Side-chain swaps in a minibinder against a bacterial non-canonical purine NTP pyrophosphatase

A surface that mixes leucine, phenylalanine and methionine with serines, amides and a lysine poses a chemical problem: a binder has to cover the oily groups without burying polar ones that have no partner. Such a site on a bacterial non-canonical purine NTP pyrophosphatase was the target of a helical minibinder of 92 residues. All structures were modelled, so every effect on binding should be read as a prediction, not a measurement.

Target sequence: MKKVTFITGNQNKADYLAKFLNHPIDHRKIDLDEIQSSDLKEIIEHKVREAYKKIKKPVIVEDVSLEFKALGGLPGPFIRFFVDNMSLQSICSLLNGKDRTAMAKCAIGYFDGTTLKIFEKEAKGKIVKKPSGKNGWDWDKIFIHDGHAVTRASLDDIGYQKAYSMMKPLAKLKKFFKDNNL

Starting binder sequence: MSKKEKSEKISKKIEKLIDEFVELYKSKKKDLKKIEKLYDKADKAKRKAKKIGDKDNVEALYALEILVLSSILKILGISLKEIVRRYRERRR

Computed backbone of the complex, before any changes:
Amino acid sequence: MKKVTFITGNQNKADYLAKFLNHPIDHRKIDLDEIQSSDLKEIIEHKVREAYKKIKKPVIVEDVSLEFKALGGLPGPFIRFFVDNMSLQSICSLLNGKDRTAMAKCAIGYFDGTTLKIFEKEAKGKIVKKPSGKNGWDWDKIFIHDGHAVTRASLDDIGYQKAYSMMKPLAKLKKFFKDNNL
Amino acid sequence: MSKKEKSEKISKKIEKLIDEFVELYKSKKKDLKKIEKLYDKADKAKRKAKKIGDKDNVEALYALEILVLSSILKILGISLKEIVRRYRERRR
């Protein structure tokens, strides 16, 4: 098996990915130049190419977007900045008196110097009025997937993993690894 | 006016400012001057919320300011960190 490096400062993301793929995944935190775009595919392609330039080994990167329908799709890919700089309650309050429909999106980019692949998935849901739950991290406490009654953070470990995977293109990534003898 | 009444007035102002933002953001022709003016309105309301100790609305108005600045990023093609720096520095 070839070693692939996941560029993340989040150990939980790396551990989950390695377990799901049944494949050794290194992880490293690297400062990357980011482009600013509402197009998650553009962001991830730039990010994975920048990561490869710095490591010169097979890399994967991930980025997420959380779109609020009532806000014209914002925050979208900027959701990380919101989570890092304000309370989850403040994010929820942006939708007070408004439609709470949201879309969670994820893109994963792979590049090894020759092959560039981008995988995308999305899941509909809603933003709660008040953060709830103790599992997970970040905006897990404010997002309810369609078909669920509680936030991702309010699910037990099994339910959390199932719901978390609903927006992650992991099956396509696993097939890609298998088909390319990674 | 009681603190509770002042806070409710600010909360209603926040809802109106978000509605105004959505209308401007959805328009075919983005008007940067109007979007910048909306940032200033939000910041003025935030100072009023700070003065009366309304912590919840202070945080809500900060979130609205960042939302507005995110839209300016798309219009100008600059980083979110740089937009936040520019608009904080306009105060001082």

Each mutant was built on, and compared with, the best design up to that point, called the baseline.

The E15D swap shortened a glutamate on binder helix 1 that only grazed target N96 and K98. The modelled interface deteriorated. The mutant could not be placed reliably on the target, and the glutamate's faint contacts did not explain the loss.

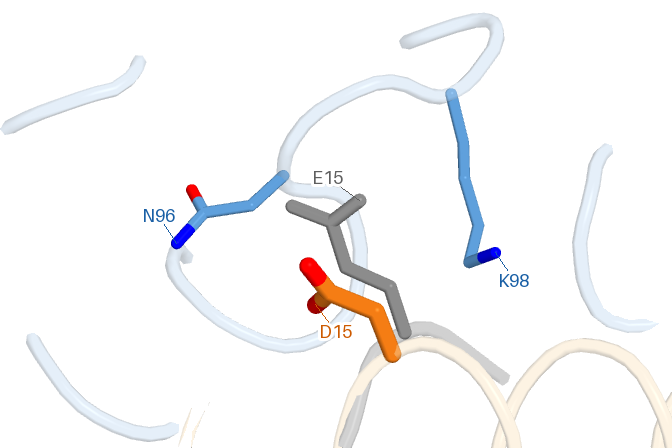
The E15D swap beside target N96 and K98, with the old side chain in gray, the new one in orange and target residues in blue. Each close-up shows one of several predicted models, with close polar atoms joined by dashes; the text counts only contacts that most of the models share.

On binder helix 3, L67A cut back a leucine that rested against target L71 and L74. This made the modelled interface deteriorate sharply. No dependable pose emerged, but a methyl group probably could not replace the lost leucine-to-leucine packing.

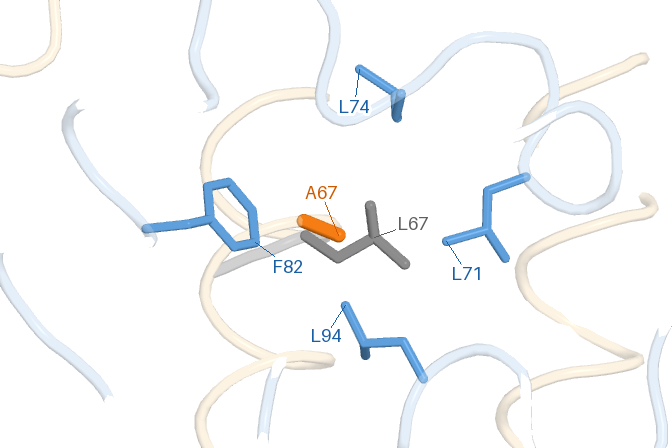
L67A, laid onto the earlier design's pose, with target L71, L74, F82 and L94.

L67V replaced the same leucine, the partner of target L71 and L74, with valine. The modelled interface deteriorated, though less than with alanine, and L67 stayed. The pose was again uncertain, but the order of leucine, valine and alanine suggested that hydrophobic reach mattered here.

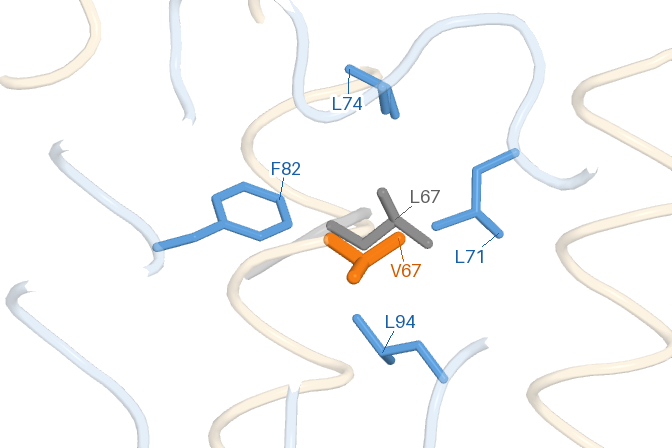
L67V among target L71, L74, F82 and L94.

Binder Y25, on helix 1, lay against target G72 and L74. With the Y25R swap, the modelled interface deteriorated. The arginine's contacts could not be assigned with confidence; a flexible, charged chain was presumably a poorer cover for glycine and leucine than a flat ring.

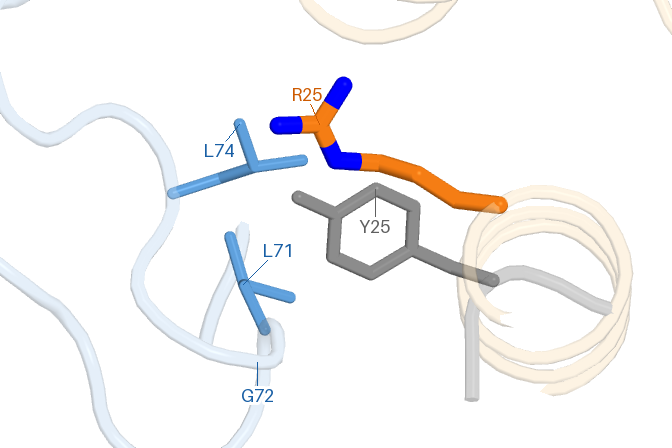
Y25R next to target L71, G72 and L74.

K74L exchanged a helix 3 lysine that made only glancing contact with target S38. The modelled interface improved greatly, and this mutant became the baseline. The new leucine packed against target S37 and F78, although binder E59 lost its hydrogen bond to target S90. Covering the phenylalanine with hydrocarbon, with no charge to strip of water, probably outweighed that loss.

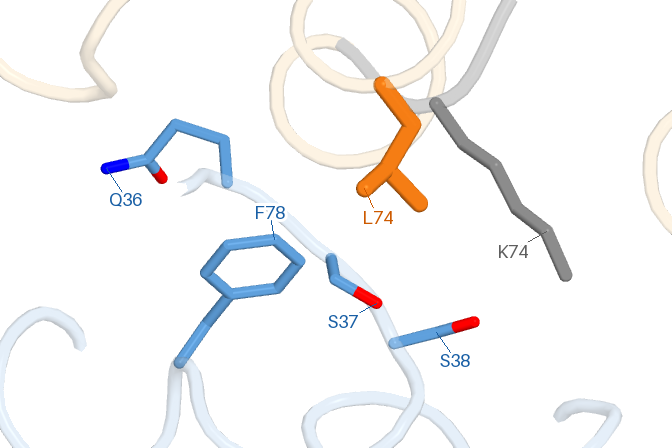
K74L with target Q36, S37, S38 and F78.

A60T enlarged a helix 3 alanine that scarcely reached target S90 and S93. The modelled interface improved, so the baseline now carried K74L+A60T. Threonine settled against target S93, and its modest extra bulk likely closed a gap at this polar edge.

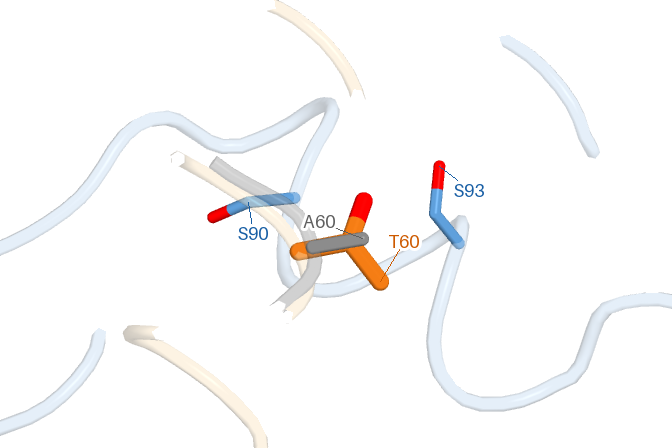
A60T facing target S90 and S93.

In this baseline, binder E15 made a backbone hydrogen bond to target K98, and E15Q removed its charge. The modelled interface was essentially unchanged, and the swap was not kept. Glutamine brushed target N96, G97 and K98 without the bond, suggesting that neither bond nor charge was essential.

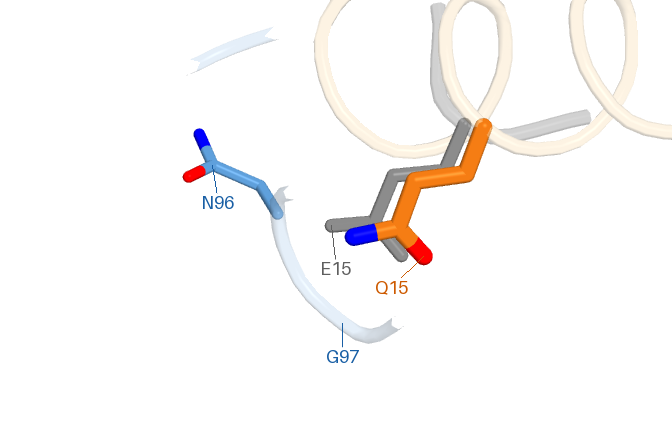
E15Q near target N96 and G97.

D19W put tryptophan in place of the helix 1 aspartate that formed a salt bridge with target K98. A steep deterioration of the modelled interface followed. The ring hardly met K98, and binder E15 also lost its backbone bond to that lysine. The missing charge pair was the likeliest cause.

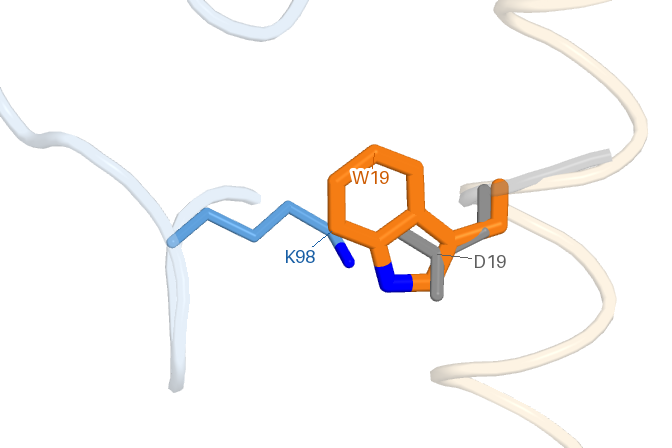
D19W opposite target K98.

E15Y introduced a ring at the binder glutamate whose backbone bonded to target K98. The modelled interface held steady, and E15 was retained. Tyrosine preserved the bond and lay against target G97 and K98, but extra contact with this loop apparently added little.

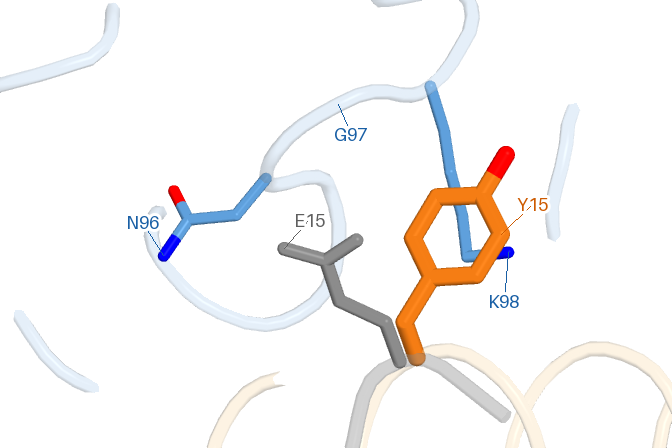
E15Y alongside target N96, G97 and K98.

Binder A63, on helix 3, sat against target S90 and L94, and A63L made it bulkier. The modelled interface deteriorated severely. Leucine reached target F82, M86 and I91 as well as the old partners, but binder Y25, I66 and L67 lost contact with target G72, M86 and L71, respectively. The larger side chain probably wedged the surfaces apart.

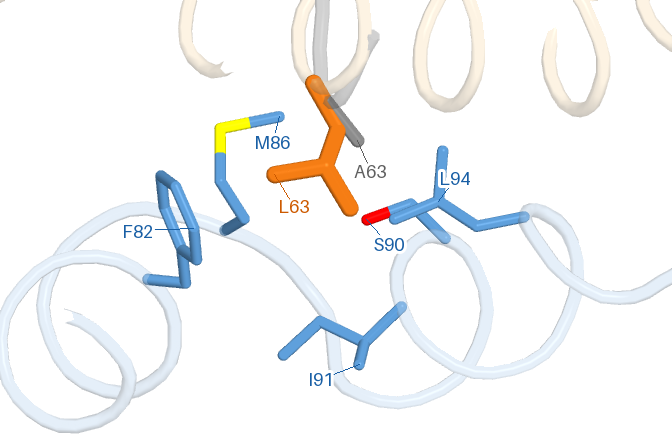
A63L among target F82, M86, S90, I91 and L94.

A63V made a smaller addition to the same alanine beside target S90 and L94. Here too the modelled interface deteriorated greatly. Valine added contact with target F82 and M86, while binder Y25, S70 and L73 came away from target G72, F78 and Q36, respectively. Even valine seemed too large for the space, and A63 stayed.

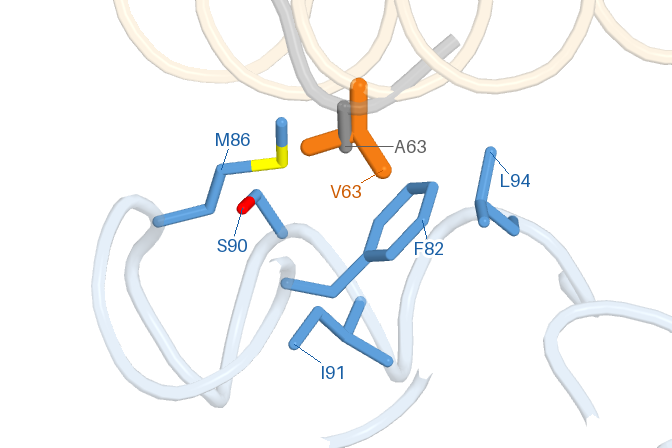
A63V with target F82, M86, S90, I91 and L94.

T60V substituted a methyl for the hydroxyl of the binder threonine resting on target S93. The modelled interface neither improved nor deteriorated appreciably, so threonine remained. Valine touched the same serine, implying that size and branching counted for more than the hydroxyl.

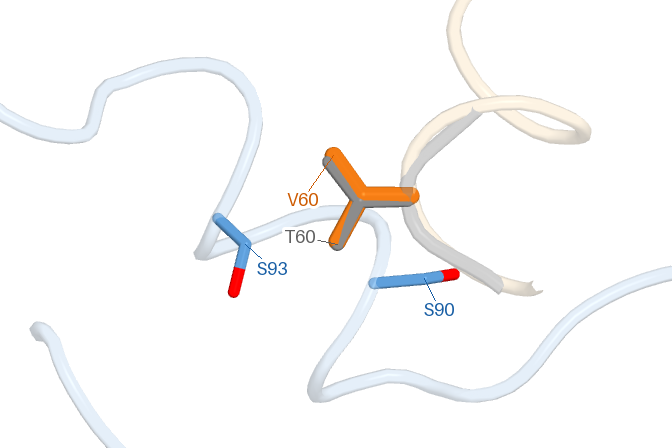
T60V beside target S90 and S93.

T60H placed an imidazole ring where that threonine met target S93. The result was a marked deterioration of the modelled interface. Histidine still contacted S93, but the backbone bond from binder E15 to target K98 disappeared. Since E15Q had shed that bond harmlessly, a poor fit of the larger ring was a more plausible cause, though the contacts did not establish it.

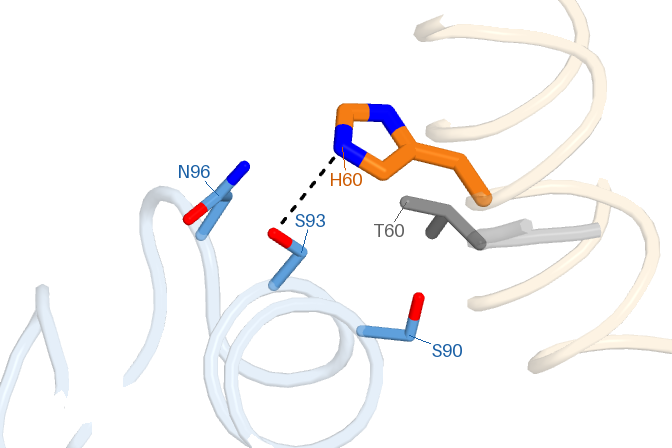
T60H near target S90, S93 and N96.

S70F gave an aromatic side chain to a helix 3 position where serine lay against target F78. This left the modelled interface about level, and the swap was not carried forward. Phenylalanine met target F78, F81 and F82, and binder E15 and A63 gained contact with target N96 and M86. However, binder Y25, Y62 and I66 parted from target G72, M86 and F82, so gains and losses may have cancelled.

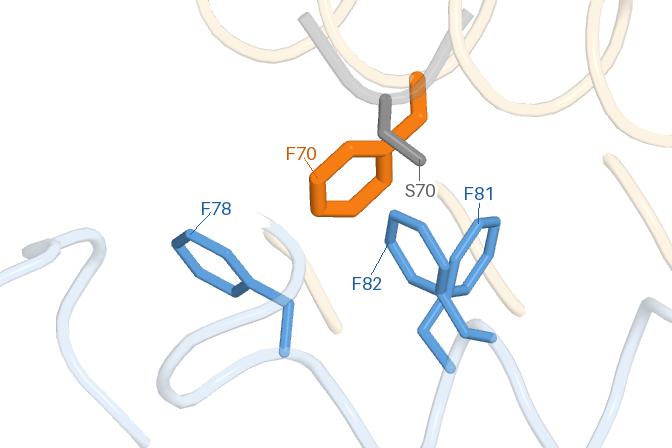
S70F with target F78, F81 and F82, the old binder laid onto the new pose.

On helix 1, V22S made a polar residue of the valine that leaned on target L71. The modelled interface showed no clear change, and V22 was kept. Serine formed a hydrogen bond to the backbone of target A70, which perhaps compensated for the lost packing.

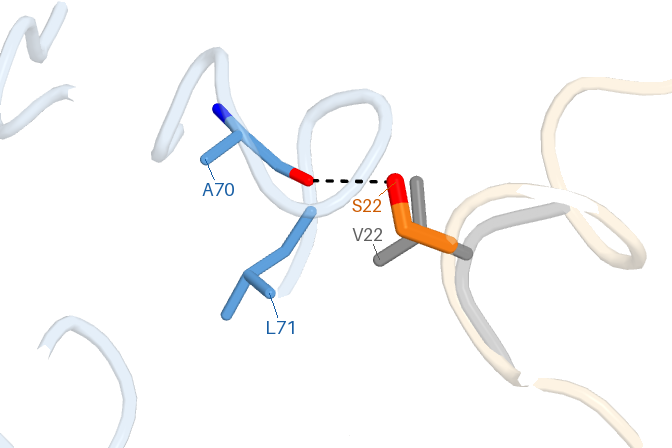
V22S next to target A70 and L71.

L73S made a polar residue of the helix 3 leucine that touched target Q36 and F78. The modelled interface improved, and the swap joined the baseline. Serine hydrogen-bonded to Q36 while staying against F78, and binder L80 on helix 4 now also reached that ring. The hydroxyl probably suited the glutamine better, and the smaller side chain may have let helix 4 approach.

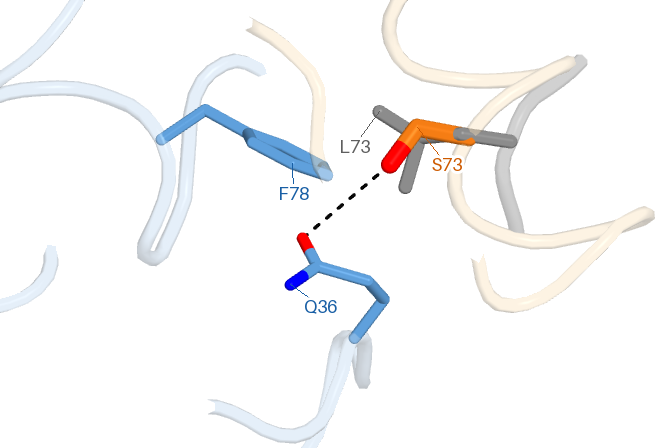
L73S with target Q36 and F78.

The best design overall was K74L+A60T+L73S, whose modelled interface was confidently predicted and greatly improved over the start.

Final binder sequence: MSKKEKSEKISKKIEKLIDEFVELYKSKKKDLKKIEKLYDKADKAKRKAKKIGDKDNVETLYALEILVLSSISLILGISLKEIVRRYRERRR

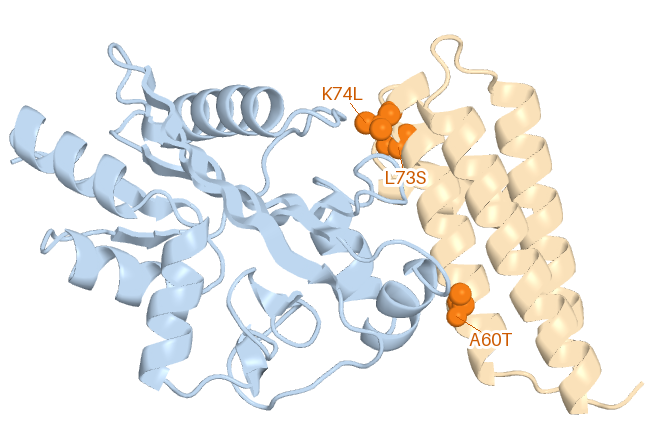
The whole final complex, with the target in pale blue, the binder in pale orange and the side chains that differ from the start as orange spheres.

The predictions favored a binder that covered the target's leucines and phenylalanines with hydrophobic side chains: a full-length leucine at binder position 67 against target L71 and L74, tyrosine at 25 over target G72 and L74, and leucine at 74 against target F78. Binder I18, F21, Y62, I66, L80 and V84 extended the packing but were not varied. At the polar margins, the models favored aspartate at binder position 19 for target K98, serine at 73 for target Q36, and a small branched residue, threonine or valine, at 60 for target S93.

Binder position 22 tolerated serine, 70 tolerated phenylalanine, and 15 tolerated glutamine or tyrosine, though not aspartate. The predictions argued against shortening binder L67, placing a positive charge at 25 or 74, trading the salt bridge at 19 for bulk, or putting histidine at 60. They also strongly favored keeping alanine at 63, where larger side chains touched more of the target at the expense of packing elsewhere.